A nanobody against a Lachnospiraceae anti-sigma factor antagonist

The starting design is a nanobody that lays its CDR3 loop along the first strand of its target, an anti-sigma factor antagonist from Lachnospiraceae, and rests against a neighboring helix. All structures and outcomes here are computer predictions, untested by experiment.

Target sequence: MEYELNGVNLIVHLPGELDHHSVRTLPQDIELLFGEYEIRRIIFDFSAVTFMDSSGIGAVLGRYKRMCERDGDITLYGMNRRTRKLLEMAGVGKLAAMYEKKEEALKR

Starting design: DVQLVESGGGLVQPGGSLRLSCAASGDLSLFAIVGWYRQAPGKQRELVATISNSGRTNYADSVKGRFTISRDNAKNTVYLQMNSLRPEDTAVYYCNAFKKLGPNFLRAYWGQGTLVTVSS

This is the structural model for those sequences.
Amino acid sequence: MEYELNGVNLIVHLPGELDHHSVRTLPQDIELLFGEYEIRRIIFDFSAVTFMDSSGIGAVLGRYKRMCERDGDITLYGMNRRTRKLLEMAGVGKLAAMYEKKEEALKR
Amino acid sequence: DVQLVESGGGLVQPGGSLRLSCAASGDLSLFAIVGWYRQAPGKQRELVATISNSGRTNYADSVKGRFTISRDNAKNTVYLQMNSLRPEDTAVYYCNAFKKLGPNFLRAYWGQGTLVTVSS
Repeated sequence: MEYELNGVNLIVHLPGELDHHSVRTLPQDIELLFGEYEIRRIIFDFSAVTFMDSSGIGAVLGRYKRMCERDGDITLYGMNRRTRKLLEMAGVGKLAAMYEKKEEALKR
Repeated sequence: DVQLVESGGGLVQPGGSLRLSCAASGDLSLFAIVGWYRQAPGKQRELVATISNSGRTNYADSVKGRFTISRDNAKNTVYLQMNSLRPEDTAVYYCNAFKKLGPNFLRAYWGQGTLVTVSS
């Protein structure tokens, strides 16, 4: 899993397939980064994502809950049409802003 | 690609000591943070200790004063010295690390784990 730091933003560069295997260590990765860096927003980069199942949706929702505990937030960007529909059907759009481009997700 | 290989696990009596090693296949100076996690049977993985590139260390309360994390850049290895071991320290111990790919870019790596059993 690749990560990018931008101020208080942690950008998670998601892999092409977002499933149980690929998201397995995401919570531990992020918790370790919280200990070293000041993070107030997680930004999920969906630009590479071509497949996503319920495990992928659960990973986003789990990070949303965790960021609420920290008084932070989550944004998403780069979803294709199908991925966006899946996230909206799962109710993610009511919890986190979804953008087309990285620059929009970084702005307040 | 980077590989992390843990070693030094085994069976030890309560009150004993073990030293775990996490050998990196690349230049350890390129790693922003290295950490040890452990997972006991039927439990979630828990953070044990971390060491940053600057040498800053953090420890879980359950191991503070008994465990020491250190790094040897010449050997590309991070160590976990475990003293005064207790049965509750029994777990698979995992090394994980974040390699710098650039000033603001990190890639996470995980080892396969090494089993530590503390048993009377």

Residues are numbered sequentially along each chain, without an antibody numbering scheme. Binder N104, L106 and A108 pair backbone to backbone with target L5, Y3 and M1. Binder I33, T50 and F98 gather around target L32, while framework Y37 and W110 hydrogen-bond to target Q28 and D29, respectively. Substitutions are always in the binder, and each mutant is compared with the template, the best design so far.

Problem. In CDR3, L106 packs against target Y37, R107 forms a salt bridge with target E2, and A108 pairs with target M1. Would L106F/R107Y/A108D be a step backward?

Solution. Yes, predicted binding worsens greatly, and no reliable pose emerges. Removing a positive charge and adding a negative one may suit this acidic strand poorly.

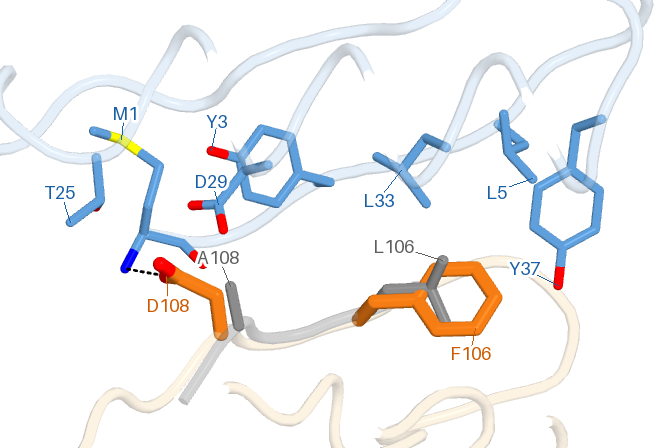
L106F and A108D near target M1, Y3 and Y37, with old side chains gray, new ones orange and target residues blue. Dashes in these pictures mark polar contacts in a single prediction; the text goes by what most predictions agree on, which may be fewer bonds.

Problem. Binder N104, F105 and L106 run along target L5, E4 and Y3. What does N104F/F105L/L106Y do to predicted affinity?

Solution. It reduces it. The backbone pairing survives, and Y106 packs on target L5 and hydrogen-bonds to target Y37, so the contacts do not explain the loss.

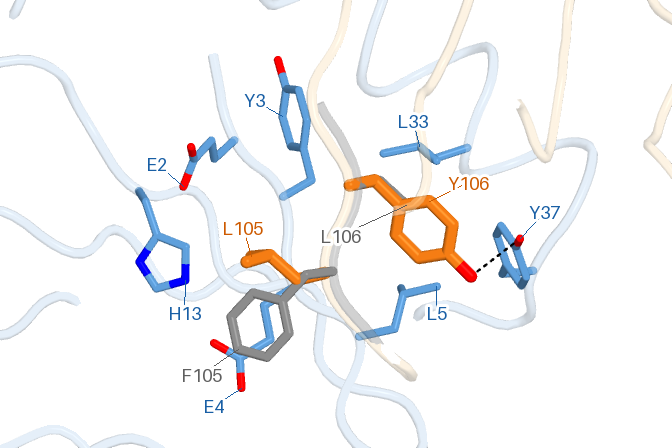
L106Y and F105L beside target Y3, E4, L5 and Y37.

Problem. A32 in CDR1 grazes target Y37, N96 in CDR3 grazes target D29 and L32, and L106 packs on target Y37. Is predicted binding preserved, improved or reduced following A32L/N96M/L106N?

Solution. Reduced. The new leucine packs on target Y37 and the methionine on target L32, but N106 keeps only its backbone bond. Losing hydrophobic contact at 106 may outweigh those gains.

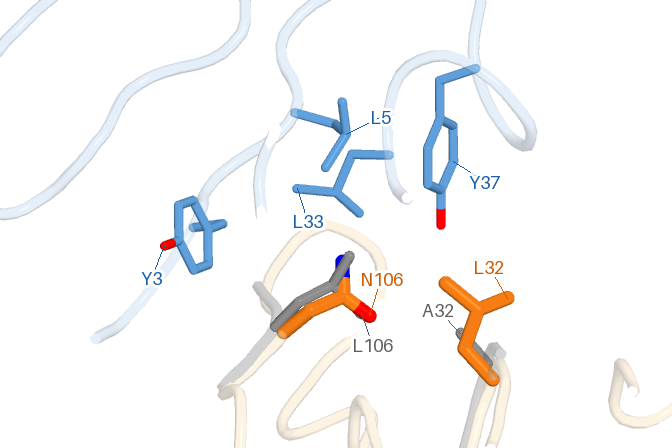
L106N and A32L around target Y3, L33 and Y37.

Problem. S52 and R56 in CDR2 brush target E36, and F105 lies against target E4. Does S52T/R56Q/F105G compromise binding?

Solution. Yes, predicted binding is compromised. T52 adds little, Q56 has no lasting contact, and G105 hardly reaches the target. Glycine removes packing and probably loosens the paired strand.

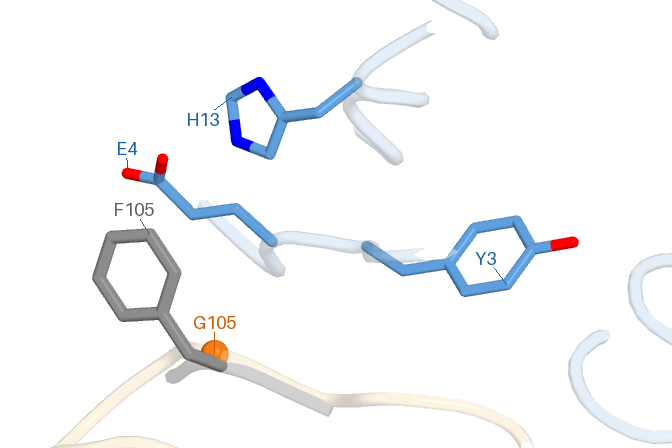
F105G opposite target Y3, E4 and H13.

Problem. N104 pairs with target L5, L106 packs on target Y37, and R107 bridges to target E2. Would N104D/L106M/R107E set the binder back?

Solution. Yes, modelled binding weakens. M106 packs against target L5, L33 and Y37, but the salt bridge disappears. Two new acids near target E2 and E4 are a plausible cause.

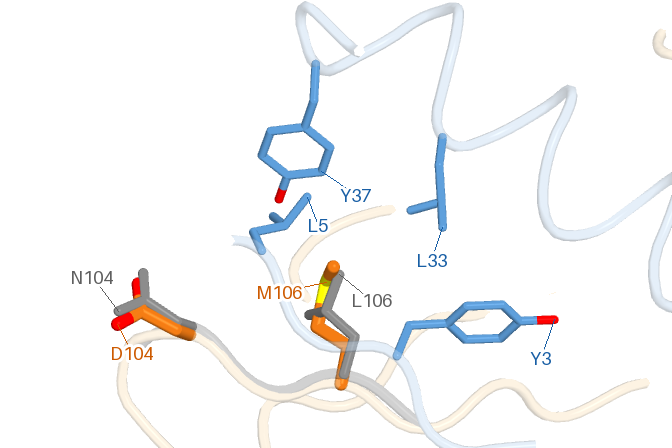
L106M and N104D near target Y3, L5, L33 and Y37.

Problem. S52 skims target E36, F98 sits among target Y3, D29, L32 and L33, and F105 covers target E4. What does S52Y/F98M/F105L do to affinity?

Solution. It raises predicted affinity, and this mutant becomes the template. M98 and L105 keep their predecessors' partners, while Y52 packs on target G35 and E36. Both Y52 and binder R56 hydrogen-bond to the target G35 backbone. Better coverage of the helix end may help, though no substitution is tested alone.

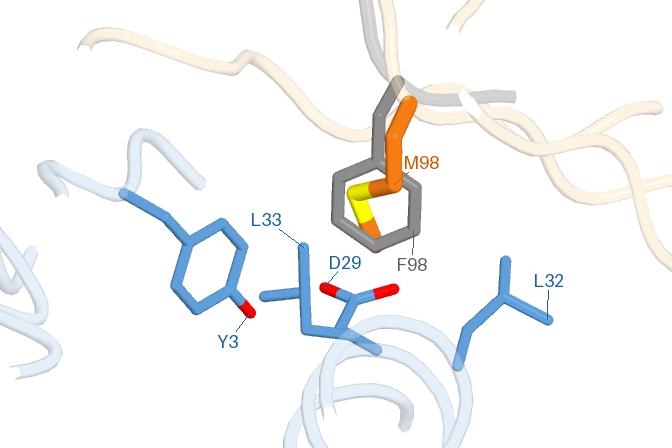
F98M among target Y3, D29, L32 and L33.

Problem. Y52 covers target G35 and E36, L105 meets target E4, and L106 meets target L5 and Y37. Is binding preserved, improved or reduced following Y52H/L105I/L106I?

Solution. Reduced, the prediction says. The isoleucines keep their strand contacts, and H52 hydrogen-bonds to target E36 but leaves target G35. Binder M98 also loses target Y3, suggesting a looser fit.

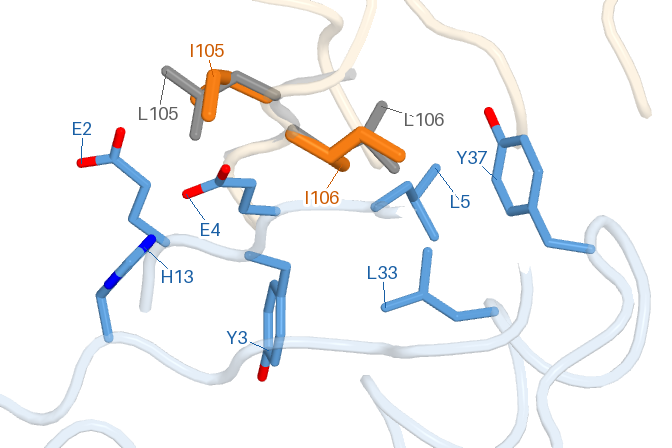
L106I and L105I along target E2, E4, L5 and Y37.

Problem. I33 in CDR1 touches target L32, L33 and E36, N53 in CDR2 has no regular partner, and N104 bonds to and packs on target L5. Tell me if I33V/N53D/N104S compromises binding.

Solution. It doesn't; predicted binding strengthens, and all three enter the template. V33 gives up target L33, D53 grazes target E36, and S104 keeps just the backbone pairing. Binder N96 gains a hydrogen bond to target D29. The smaller side chains may let the surfaces settle together, but the contacts offer no clear explanation.

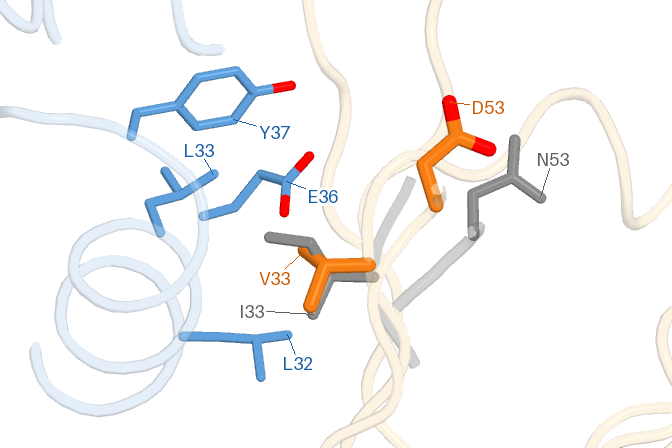
I33V and N53D near target L32, L33 and E36.

Problem. N58 in CDR2 makes no steady contact, while N96 hydrogen-bonds to target D29 and packs on target L32. Would N58S/N96L be a step backward?

Solution. No, it is a predicted step forward and the new template. S58 stays off the target, L96 keeps the packing without the hydrogen bond, and binder D53 gains a backbone bond with target E36. Leucine plausibly suits the hydrophobic target L32, although S58 could contribute indirectly.

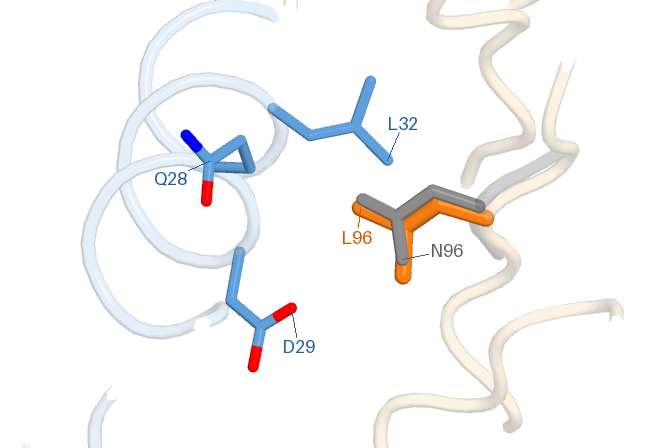
N96L beside target Q28, D29 and L32.

Problem. V33 rests on target L32 and E36, S104 pairs with target L5, and L105 rests on target E4. How does V33I/S104K/L105F affect predicted affinity?

Solution. It lowers it. I33 regains target L33 and K104 packs on target L5, but binder L106 loses that same L5 and D53 loses its backbone bond. The added bulk may shift the fit.

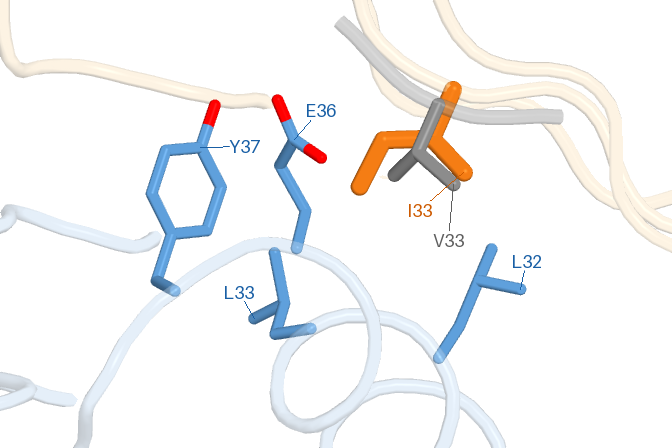
V33I against target L32, L33 and E36.

Problem. S104 pairs with target L5, and L106 packs on target L5 and Y37. Is predicted binding preserved, improved or reduced following S104L/L106Y?

Solution. Sharply reduced. L104 packs on target L5 and Y106 hydrogen-bonds to target Y37, yet binder V33 and M98 lose target E36 and L32, respectively. Larger residues here may pry the binder from the helix.

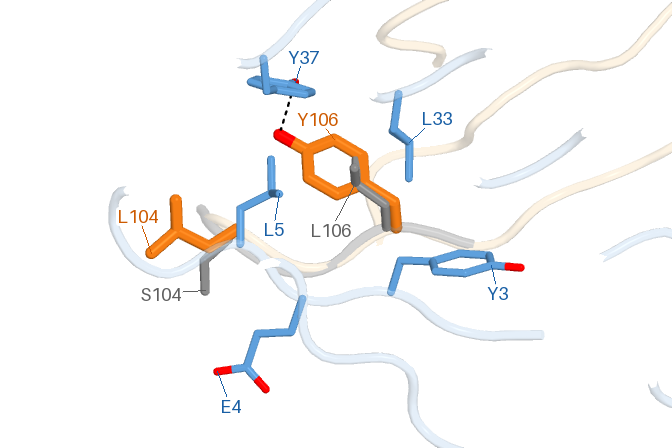
L106Y and S104L around target Y3, L5 and Y37.

Problem. Y52 lies on target G35 and E36, L105 on target E4, and L106 on target L5 and Y37. Does Y52Q/L105R/L106S compromise binding?

Solution. Yes, severely, according to the prediction. R105 forms salt bridges with target E2 and E4 but approaches the binder's own positive K102. Q52 leaves target G35, and S106 loses its packing. The new polar bonds apparently cannot replace that lost surface.

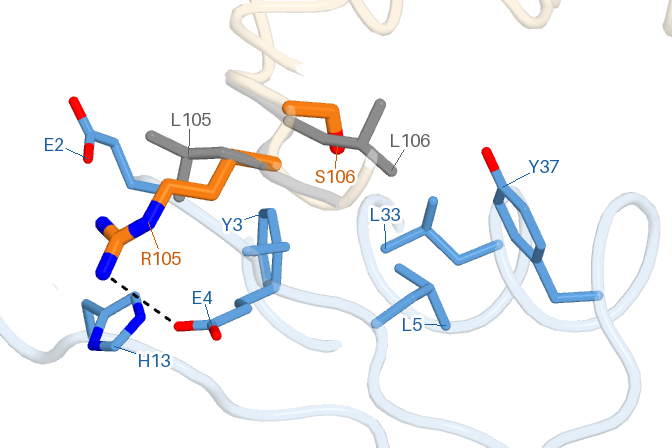
L105R and L106S facing target E2, E4, H13 and Y37.

Problem. L105, L106 and A108 line the target strand from M1 to L5. Would L105Q/L106E/A108M set the binder back?

Solution. Yes, predicted binding falls steeply, with no trustworthy pose. A charged glutamate is probably unwelcome between target L5 and Y37, though the other substitutions may share the blame.

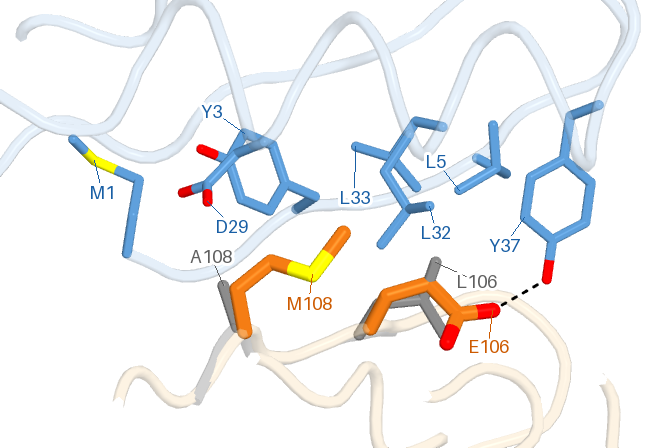
L106E and A108M near target M1, Y3, L5 and Y37.

Problem. Binder G35 in CDR1 just reaches target L32, S104 pairs with target L5, and R107 bridges to target E2. What does G35R/S104A/R107K do to affinity?

Solution. It greatly reduces predicted affinity. A104 keeps the pairing, but K107 loses the salt bridge. R35 presses on target L32 and may crowd the interface, since binder L47 loses that residue and binder Y37 loses its bond to target Q28.

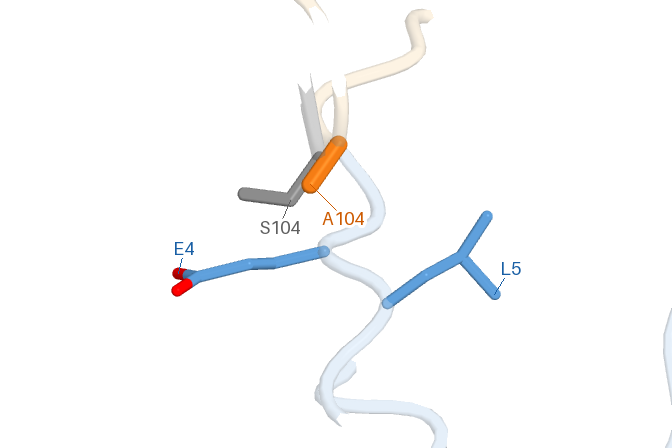
S104A beside target E4 and L5.

Problem. Y52 packs on target G35 and E36, and L105 on target E4. Is predicted binding preserved, improved or reduced following Y52I/L105V?

Solution. Reduced. I52 retains only target E36, and V105 scarcely meets the strand. Both seem too short to reproduce the packing, despite a new salt bridge from binder R56 to target E36.

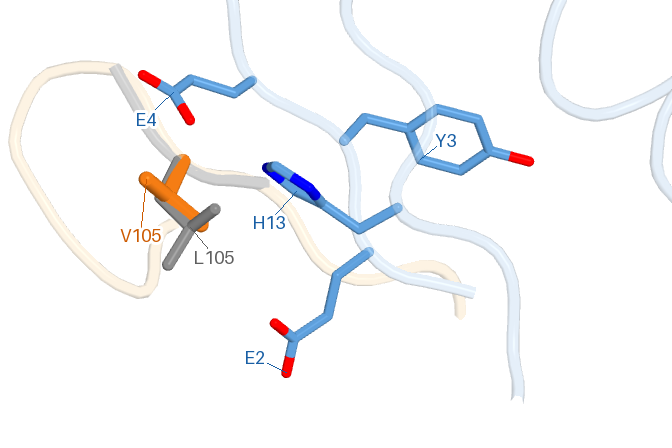
L105V opposite target E2, Y3 and E4.

Problem. L96 packs on target L32, L101 in CDR3 brushes target E2, and L105 packs on target E4. Tell me if L96W/L101F/L105I compromises binding.

Solution. Yes, predicted binding suffers badly. F101 has no stable contact, while I105 adds target E2. W96 adds target Q28 and a hydrogen bond to target D29, but binder V33, L47 and D53 lose helix contacts, suggesting that the large ring acts as a wedge.

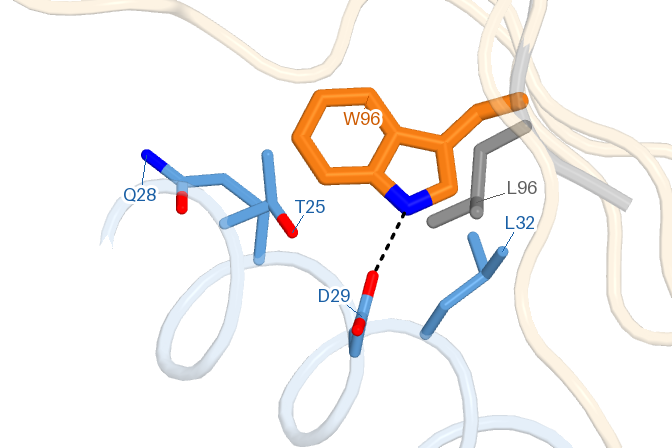
L96W among target Q28, D29 and L32.

The best design overall carries I33V/S52Y/N53D/N58S/N96L/F98M/N104S/F105L. It has a confidently modelled interface and is predicted to bind far better than the start.

Final design: DVQLVESGGGLVQPGGSLRLSCAASGDLSLFAVVGWYRQAPGKQRELVATIYDSGRTSYADSVKGRFTISRDNAKNTVYLQMNSLRPEDTAVYYCLAMKKLGPSLLRAYWGQGTLVTVSS

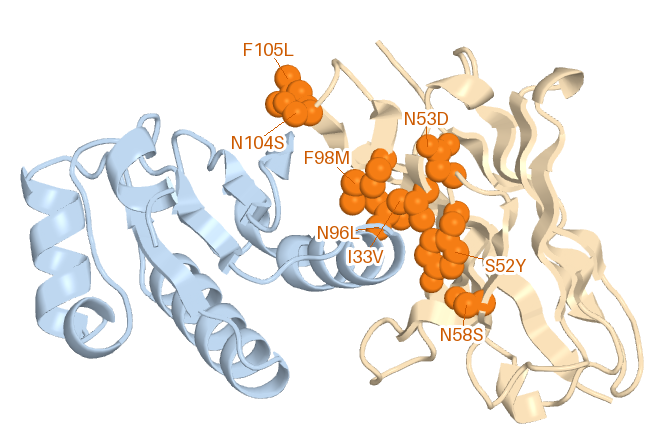
The final complex, with the target pale blue, the binder pale orange and side chains that differ from the start as orange spheres.

The predictions favor a binder that holds strand and helix together, although grouped substitutions leave individual preferences tentative. Along the strand, they favor backbone pairing from binder 104, 106 and 108, with serine at 104, leucine at 105, and arginine at 107 facing target E2. Leucine at 106 fills the space by target L5 and Y37, and every mutant replacing it fares worse.

On the helix, the predictions favor moderately sized hydrophobic residues around target L32, namely binder V33, L47, L96 and M98. Binder Y52 covers target G35 and E36, while framework Y37 and W110 hold target Q28 and D29. The changes to avoid are added acids along the CDR3 strand, bulk at binder 35 or 104, tryptophan at 96, and new polar bonds bought at the expense of packing.